Substitutions in a minibinder against a Flavobacterium lipocalin-like protein

The target is a lipocalin-like domain-containing protein from Flavobacterium.

Target sequence: MKSFSKFGLVLWFSAILLTSCGGDDNPSTPASIVAKWTPTRTIISANGGNISSDYVGNEPGCDKDYIEFTATNAFNNVVFFKDASNVCTPSAAEPATYSKTDNSLVITGDVYGGTYEIIRLTNSELRIKSEETNAGVTTSTSRYFRKVVE

Starting binder, the initial reference: NDYNDDDDIIALLIRALLKLLREALRDATDPETKEIIIEIAEFFMEYIPLEPHVRQKFLALLKALRQ

Co-folded model of the target and the binder:
Amino acid sequence: MKSFSKFGLVLWFSAILLTSCGGDDNPSTPASIVAKWTPTRTIISANGGNISSDYVGNEPGCDKDYIEFTATNAFNNVVFFKDASNVCTPSAAEPATYSKTDNSLVITGDVYGGTYEIIRLTNSELRIKSEETNAGVTTSTSRYFRKVVE
Amino acid sequence: NDYNDDDDIIALLIRALLKLLREALRDATDPETKEIIIEIAEFFMEYIPLEPHVRQKFLALLKALRQ
């Protein structure tokens, strides 16, 4: 098999359409933040050391937790858990908003509320960083996400 | 303070507490025991830095436990 089938091309175009985004929110880079993103790990760094932690919040047997950035500047945060009847149940946080300018990302509301730098944004990976400085010590937190593929 | 890539104690604590909350929700746990578990989880959330998704997961489980 030396070439893609028509079905392969259609799936490839559909994936491209999912990365499409509008308006002034997008930088000149090819990838779009408009998607669902599942957390994979976090790295906290200070004074040359770091702590790396895999995301361990996902409920076994349920869909993975995710954040979502919409084309209308909404920010959604959805977690899954099994209820008392062992049924997978989504729980969405209160709706929030986001603003993206170049590599600057601001989320207003929700537990993700804050200012971030986008360190990496590709068609499959999102990495954002926040920093805090106290008494001359800078702590940075890098959060890693992978795009949810339907 | 030095941080090491292999230090995963916080992930262990989070996993253990998520298991405790999940079991309390599924088992016929008496109200006094549920309240103690809720207080432990709220104490943990106040004093342990949590990923935003993990914090929201705890909040969702605590809400379900209080019903």

All structures here are predicted, and every statement about binding is computed from their interfaces rather than measured.

1. The first design combines P52→L and R55→Y in the binder's third helix. P52 rests against target V111, Y112 and R143, and R55 against V111. For this variant, predicted binding probably persists unchanged. Both replacements keep the same partners, suggesting that this patch accepts other side chains, but neither is retained.

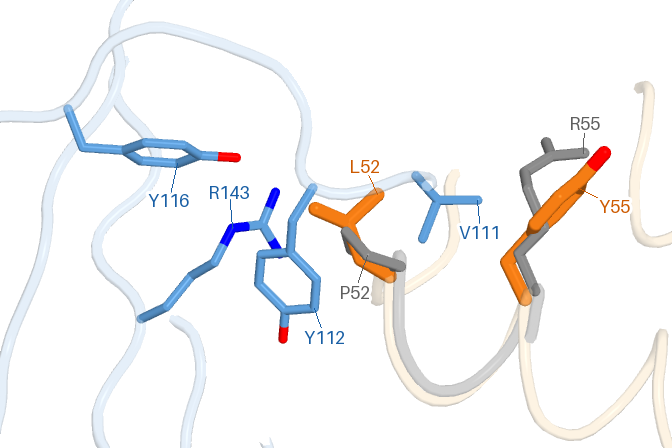
P52→L and R55→Y near target V111, Y112 and R143, with old side chains gray, new ones orange and target residues blue. These views use one predicted model apiece and draw its polar contacts as dashes; only those that persist from model to model count as bonds in the text.

2. L25→I alters a first-helix residue lying against target F81 and D83, while H53→S replaces a ring that contacts target P39, Y55, I67 and Y112 and hydrogen-bonds to N77 and Y112. In their presence, predicted binding appears greatly enhanced, and this design becomes the reference. Isoleucine meets target A84; serine keeps the Y55 contact and Y112 hydrogen bond. The smaller residue may relieve crowding, although neither substitution can be credited alone.

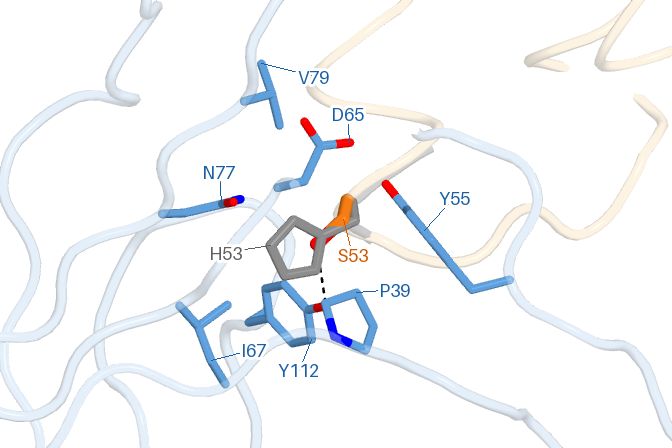
H53→S among target P39, Y55, I67, N77 and Y112.

3. R26→F is paired with K57→E. Binder R26 grazes target A84, whereas K57 forms a salt bridge with target D65, hydrogen-bonds to the G57 and F80 backbones and lies against V79 and F80. If both are introduced, binding is expected to weaken sharply. No reliable placement emerges, plausibly because glutamate faces an acidic partner, though phenylalanine may contribute.

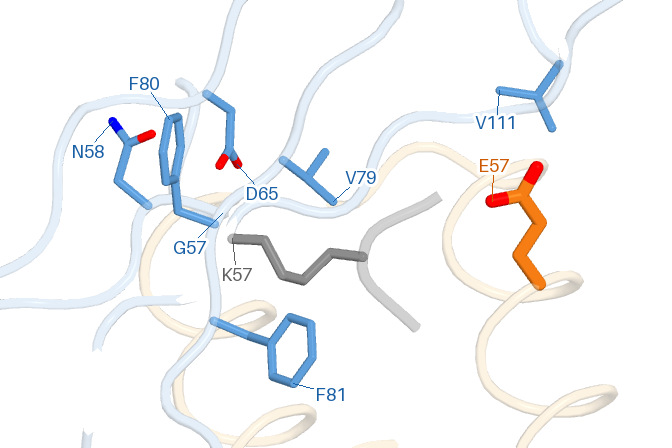
K57→E overlaid on the earlier pose, near target G57, D65 and F80.

4. R55→L replaces the binder arginine touching target V111. In this variant, the computed association is stronger than in the reference, and the substitution is kept. Leucine touches the same valine, so a compact hydrocarbon probably suits that nonpolar surface better than a charged group. Tyrosine brought no evident gain in design 1, but was accompanied by another change.

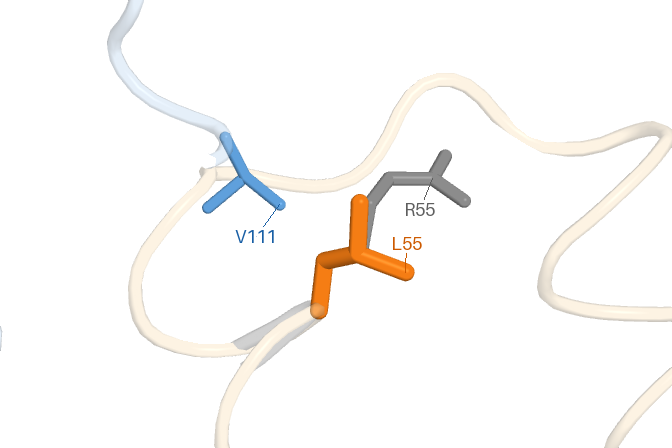
R55→L beside target V111.

5. Y3→L, L18→F and E51→Q come together. Binder Y3 contacts target I51, L18 contacts G57, and E51 lies against Y55 while hydrogen-bonding to T42. Compared with the reference, this binder shows a large predicted loss of affinity. Leucine 3 has no stable partner, phenylalanine still meets G57, and glutamine touches T42 and Y55 but hydrogen-bonds to the target D54 backbone instead. Lost packing, added bulk or the missing charge near target R143 could each contribute.

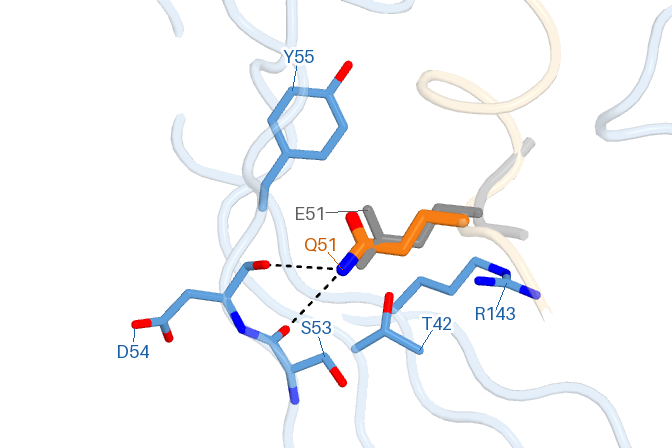
E51→Q near target T42, D54, Y55 and R143.

6. A11→I enlarges a first-helix residue resting on target V56. For this variant, modelled binding probably stays the same, so the reference stands. Isoleucine only brushes V56, and binder L18 loses contact with target G57; the extra bulk apparently finds little to fill.

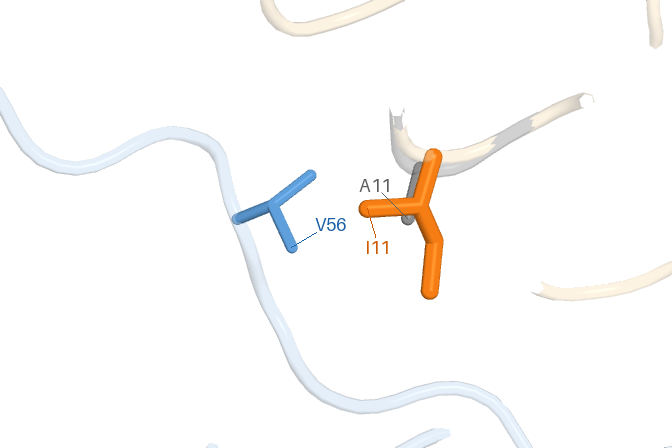
A11→I beside target V56.

7. R22→I replaces the binder arginine that forms a salt bridge with target E59. With isoleucine present, predicted binding appears diminished. The new side chain still touches E59 but cannot pair with its charge, which probably explains the decline.

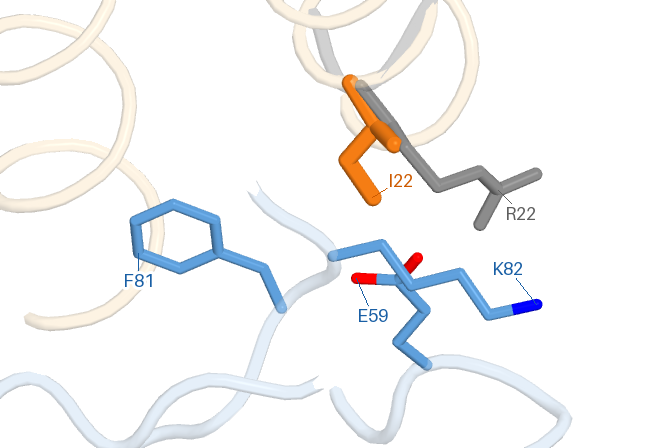
R22→I near target E59 and F81, with the old binder overlaid on the new pose.

8. A11→L returns to the binder alanine on target V56. If leucine is introduced, binding is predicted to stay about the same, and alanine remains. Leucine reaches target S53 as well as V56, but binder L18 again leaves target G57. Hydrophobic bulk here seems to offer no net benefit.

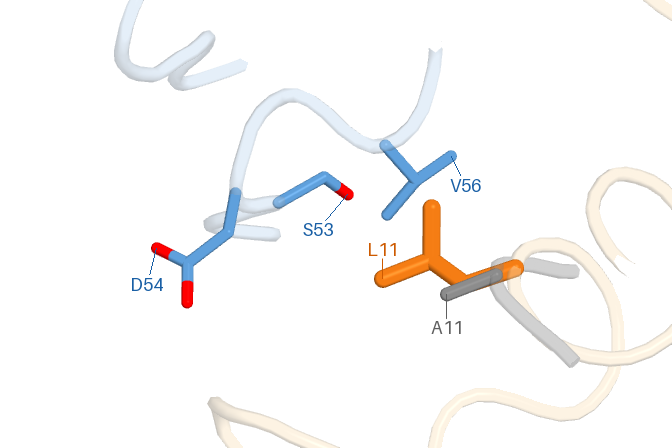
A11→L beside target S53 and V56.

9. This design carries R26→K, F44→M and E51→D. Binder R26 skims target A84, second-helix F44 has no persistent target partner, and E51 engages target T42 and Y55. The computed association is about as strong as in the reference, which stays. Lysine hydrogen-bonds to target N86, methionine remains uninvolved, and aspartate keeps both partners while forming a salt bridge with R143. Added polar contacts evidently need not yield a net gain.

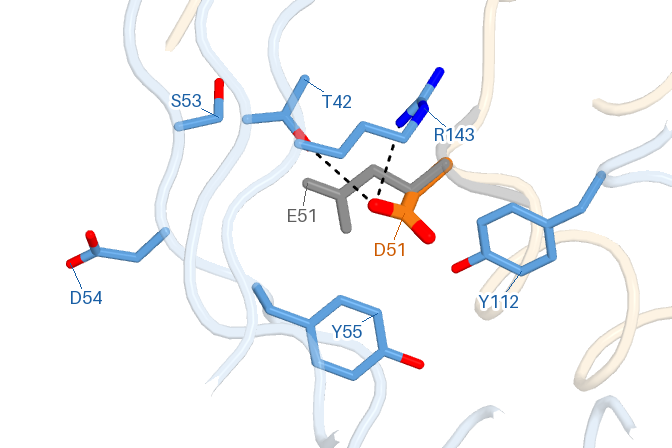
E51→D near target T42, Y55 and R143.

10. K57→E now alone replaces the binder lysine that joins target D65 to the G57 and F80 backbones. Relative to the reference, the binder shows a severe predicted loss of affinity and cannot be placed with confidence. Charge reversal therefore suffices without R26→F. Glutamate probably repels D65, and it cannot donate hydrogen bonds to backbone carbonyls.

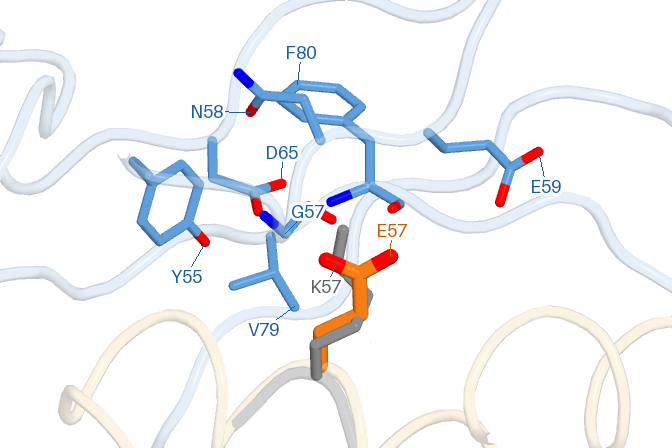
K57→E overlaid on the earlier pose, near target G57, D65, V79 and F80.

11. R22→Y puts an aromatic ring in place of the binder arginine paired with target E59. For this variant, predicted binding probably deteriorates greatly, and the model finds no dependable pose. Like isoleucine, tyrosine forfeits the salt bridge; its rigid ring may also be harder to accommodate.

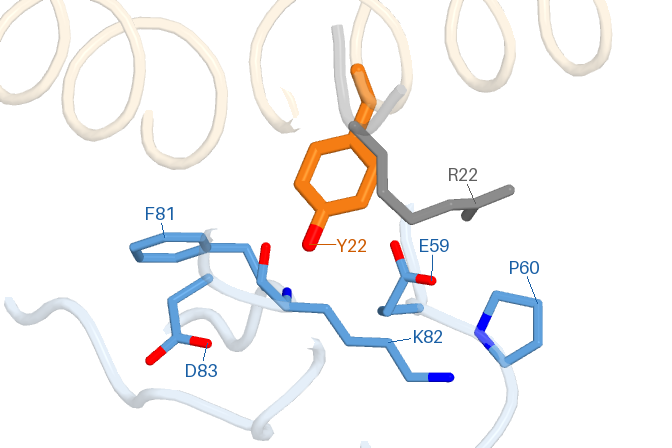
R22→Y overlaid on the earlier pose, near target E59, P60 and F81.

12. R15→S, E51→D and A60→F alter binder residues that touch target V56, T42 and Y55, and F81, respectively. In their presence, modelled binding appears diminished. Serine scarcely reaches V56, aspartate adds bonds to target Y112 and R143, and phenylalanine spreads across target V79, F81, T89, P90 and S91. Meanwhile, binder R22 and I25 lose packing against target E59, D83 and A84, so local gains may come at the first helix's expense.

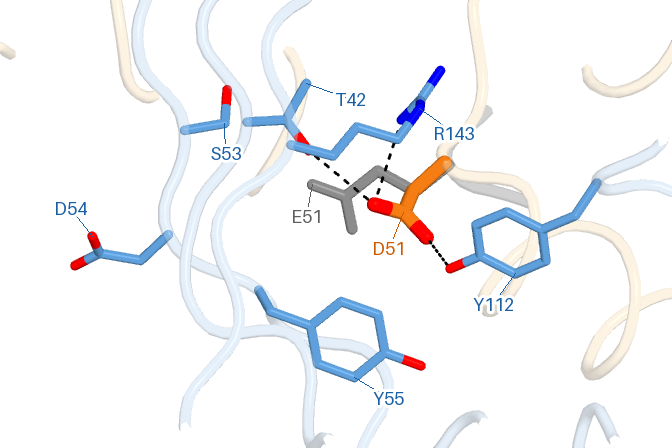
E51→D near target T42, Y55, Y112 and R143.

13. Q56→S shortens a third-helix residue contacting target N77, V79 and A93. If serine is introduced, binding is expected to stay about the same, and glutamine is kept. Serine retains V79 and hydrogen-bonds to N77, perhaps offsetting the lost A93 contact.

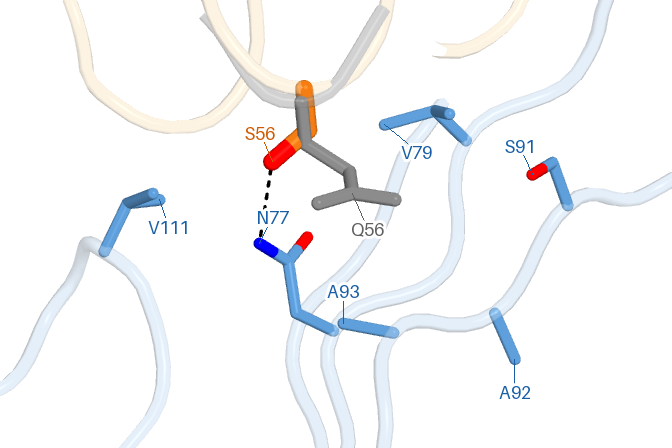
Q56→S near target N77, V79 and A93.

14. V54→R and L61→I change binder residues resting on target Y55 and F81, respectively. In this variant, the predicted association is much weaker than in the reference. Both contacts survive, and arginine adds hydrogen bonds to the target D54 and V56 backbones. However, binder R22 and K57 lose packing against target E59 and F80, suggesting that one or both substitutions disturb the fit around these charged anchors.

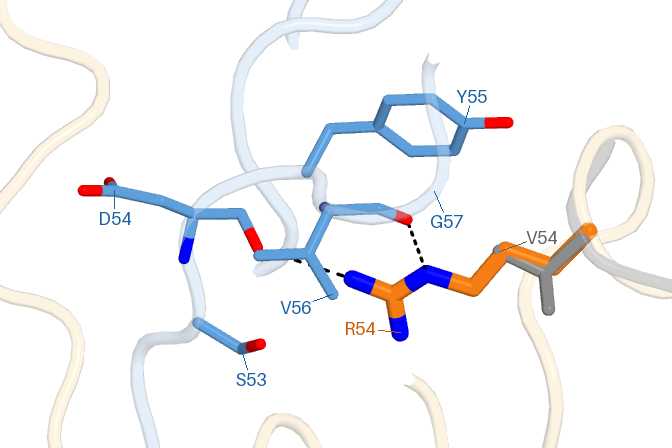
V54→R near target D54, Y55 and V56.

15. E51→D accompanies Q56→N. Binder E51 engages target T42 and Y55, while Q56 touches N77, V79 and A93. Against the reference, this binder shows a computed loss of affinity. Aspartate again pairs with target R143, but asparagine contacts only N77, hydrogen-bonding to its backbone, and binder K57 loses packing on target F80. Losing V79, which serine preserved, may matter, although the pairing leaves this uncertain.

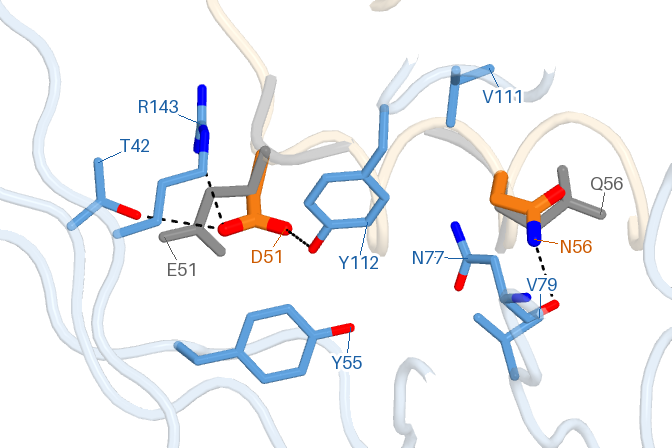
Q56→N and E51→D near target T42, N77, V79 and R143.

16. I25→A trims the binder residue against target D83 and A84, alongside E51→D at the T42 and Y55 contact. For this variant, predicted binding probably deteriorates sharply. Aspartate adds its salt bridge to target R143, but alanine makes no lasting contact and the binder shifts. Its R15 gains backbone hydrogen bonds, while I14, L18 and R22 lose their usual packing. Since aspartate was tolerated in design 9, alanine is the likelier cause.

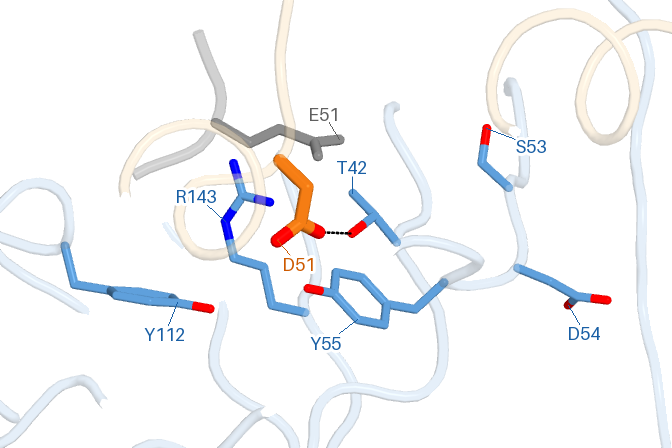
E51→D near target T42, Y55 and R143.

17. Y3→H, L18→N and R26→P replace binder residues touching target I51, G57 and, marginally, A84. In their presence, computed binding appears greatly diminished. None of the replacements holds a target contact, and binder R22 and I25 also lose packing. Proline may distort the first helix, while the more polar histidine and asparagine may pack poorly; these effects cannot be separated.

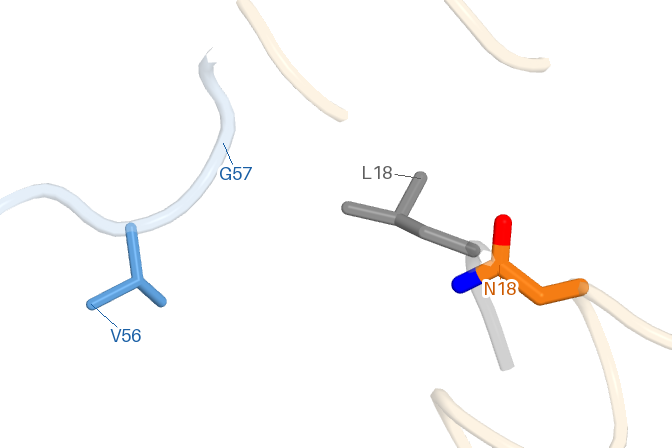
L18→N near target V56 and G57.

18. A11→N, L20→A and L61→M are combined. Binder A11 touches target V56, L20 has no consistent target partner, and L61 rests on target F81. If all three are introduced, binding is predicted to improve, and the design becomes the reference. Asparagine keeps V56 and hydrogen-bonds to the target D54 backbone, while alanine stays out of contact. Methionine retains F81, which binder I25 now also reaches. The hydrogen bond and a more adaptable fit around F81 are plausible contributors, but neither is isolated.

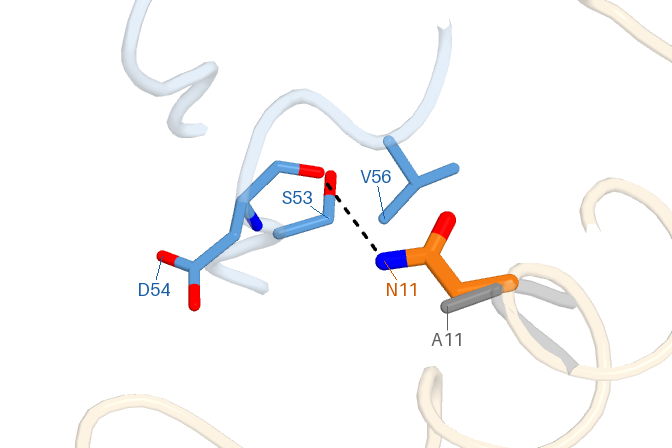
A11→N near target S53, D54 and V56.

Design 18 is the best overall, with a confidently modelled interface and much better predicted binding than the starting binder. It carries A11→N, L20→A, L25→I, H53→S, R55→L and L61→M.

Final sequence: NDYNDDDDIINLLIRALLKALREAIRDATDPETKEIIIEIAEFFMEYIPLEPSVLQKFLAMLKALRQ

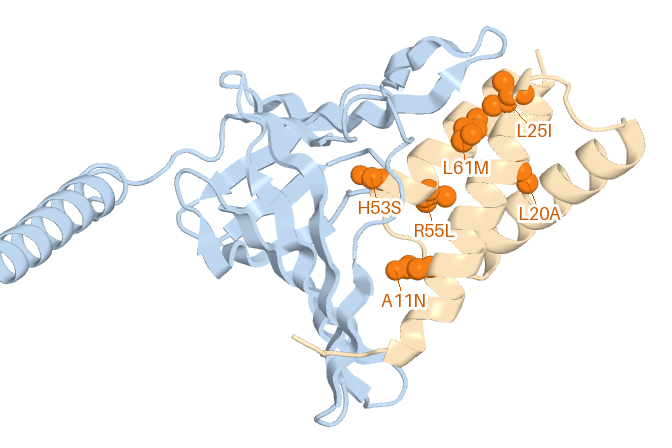
The final complex, with the target pale blue, the binder pale orange and side chains that differ from the start as orange spheres.

For this target, the predictions favor two positive anchors on the binder: K57, facing target D65 and the G57 and F80 backbones, and R22, facing target E59. They also favor leucine at binder position 55 against target V111. Around target F81, the preferred design places nonpolar I25, A60, M61 and A64, while its I14, R15 and L18 cover target V56 and G57, and its V54 rests on target Y55.

Compact polar residues appear suitable at binder positions 53 and 11, hydrogen-bonding to target Y112 and the D54 backbone, though each was adopted in combination. An acidic residue at binder position 51 suits target T42 and R143, and position 56 accepts glutamine or serine against target N77 and V79. The predictions disfavor reversing the charge at binder position 57, replacing arginine 22 with isoleucine or tyrosine and, less certainly, shrinking residue 25. Extra hydrophobic bulk at position 11 brings no predicted gain, and new contacts tend not to help when those holding the first helix in place are lost.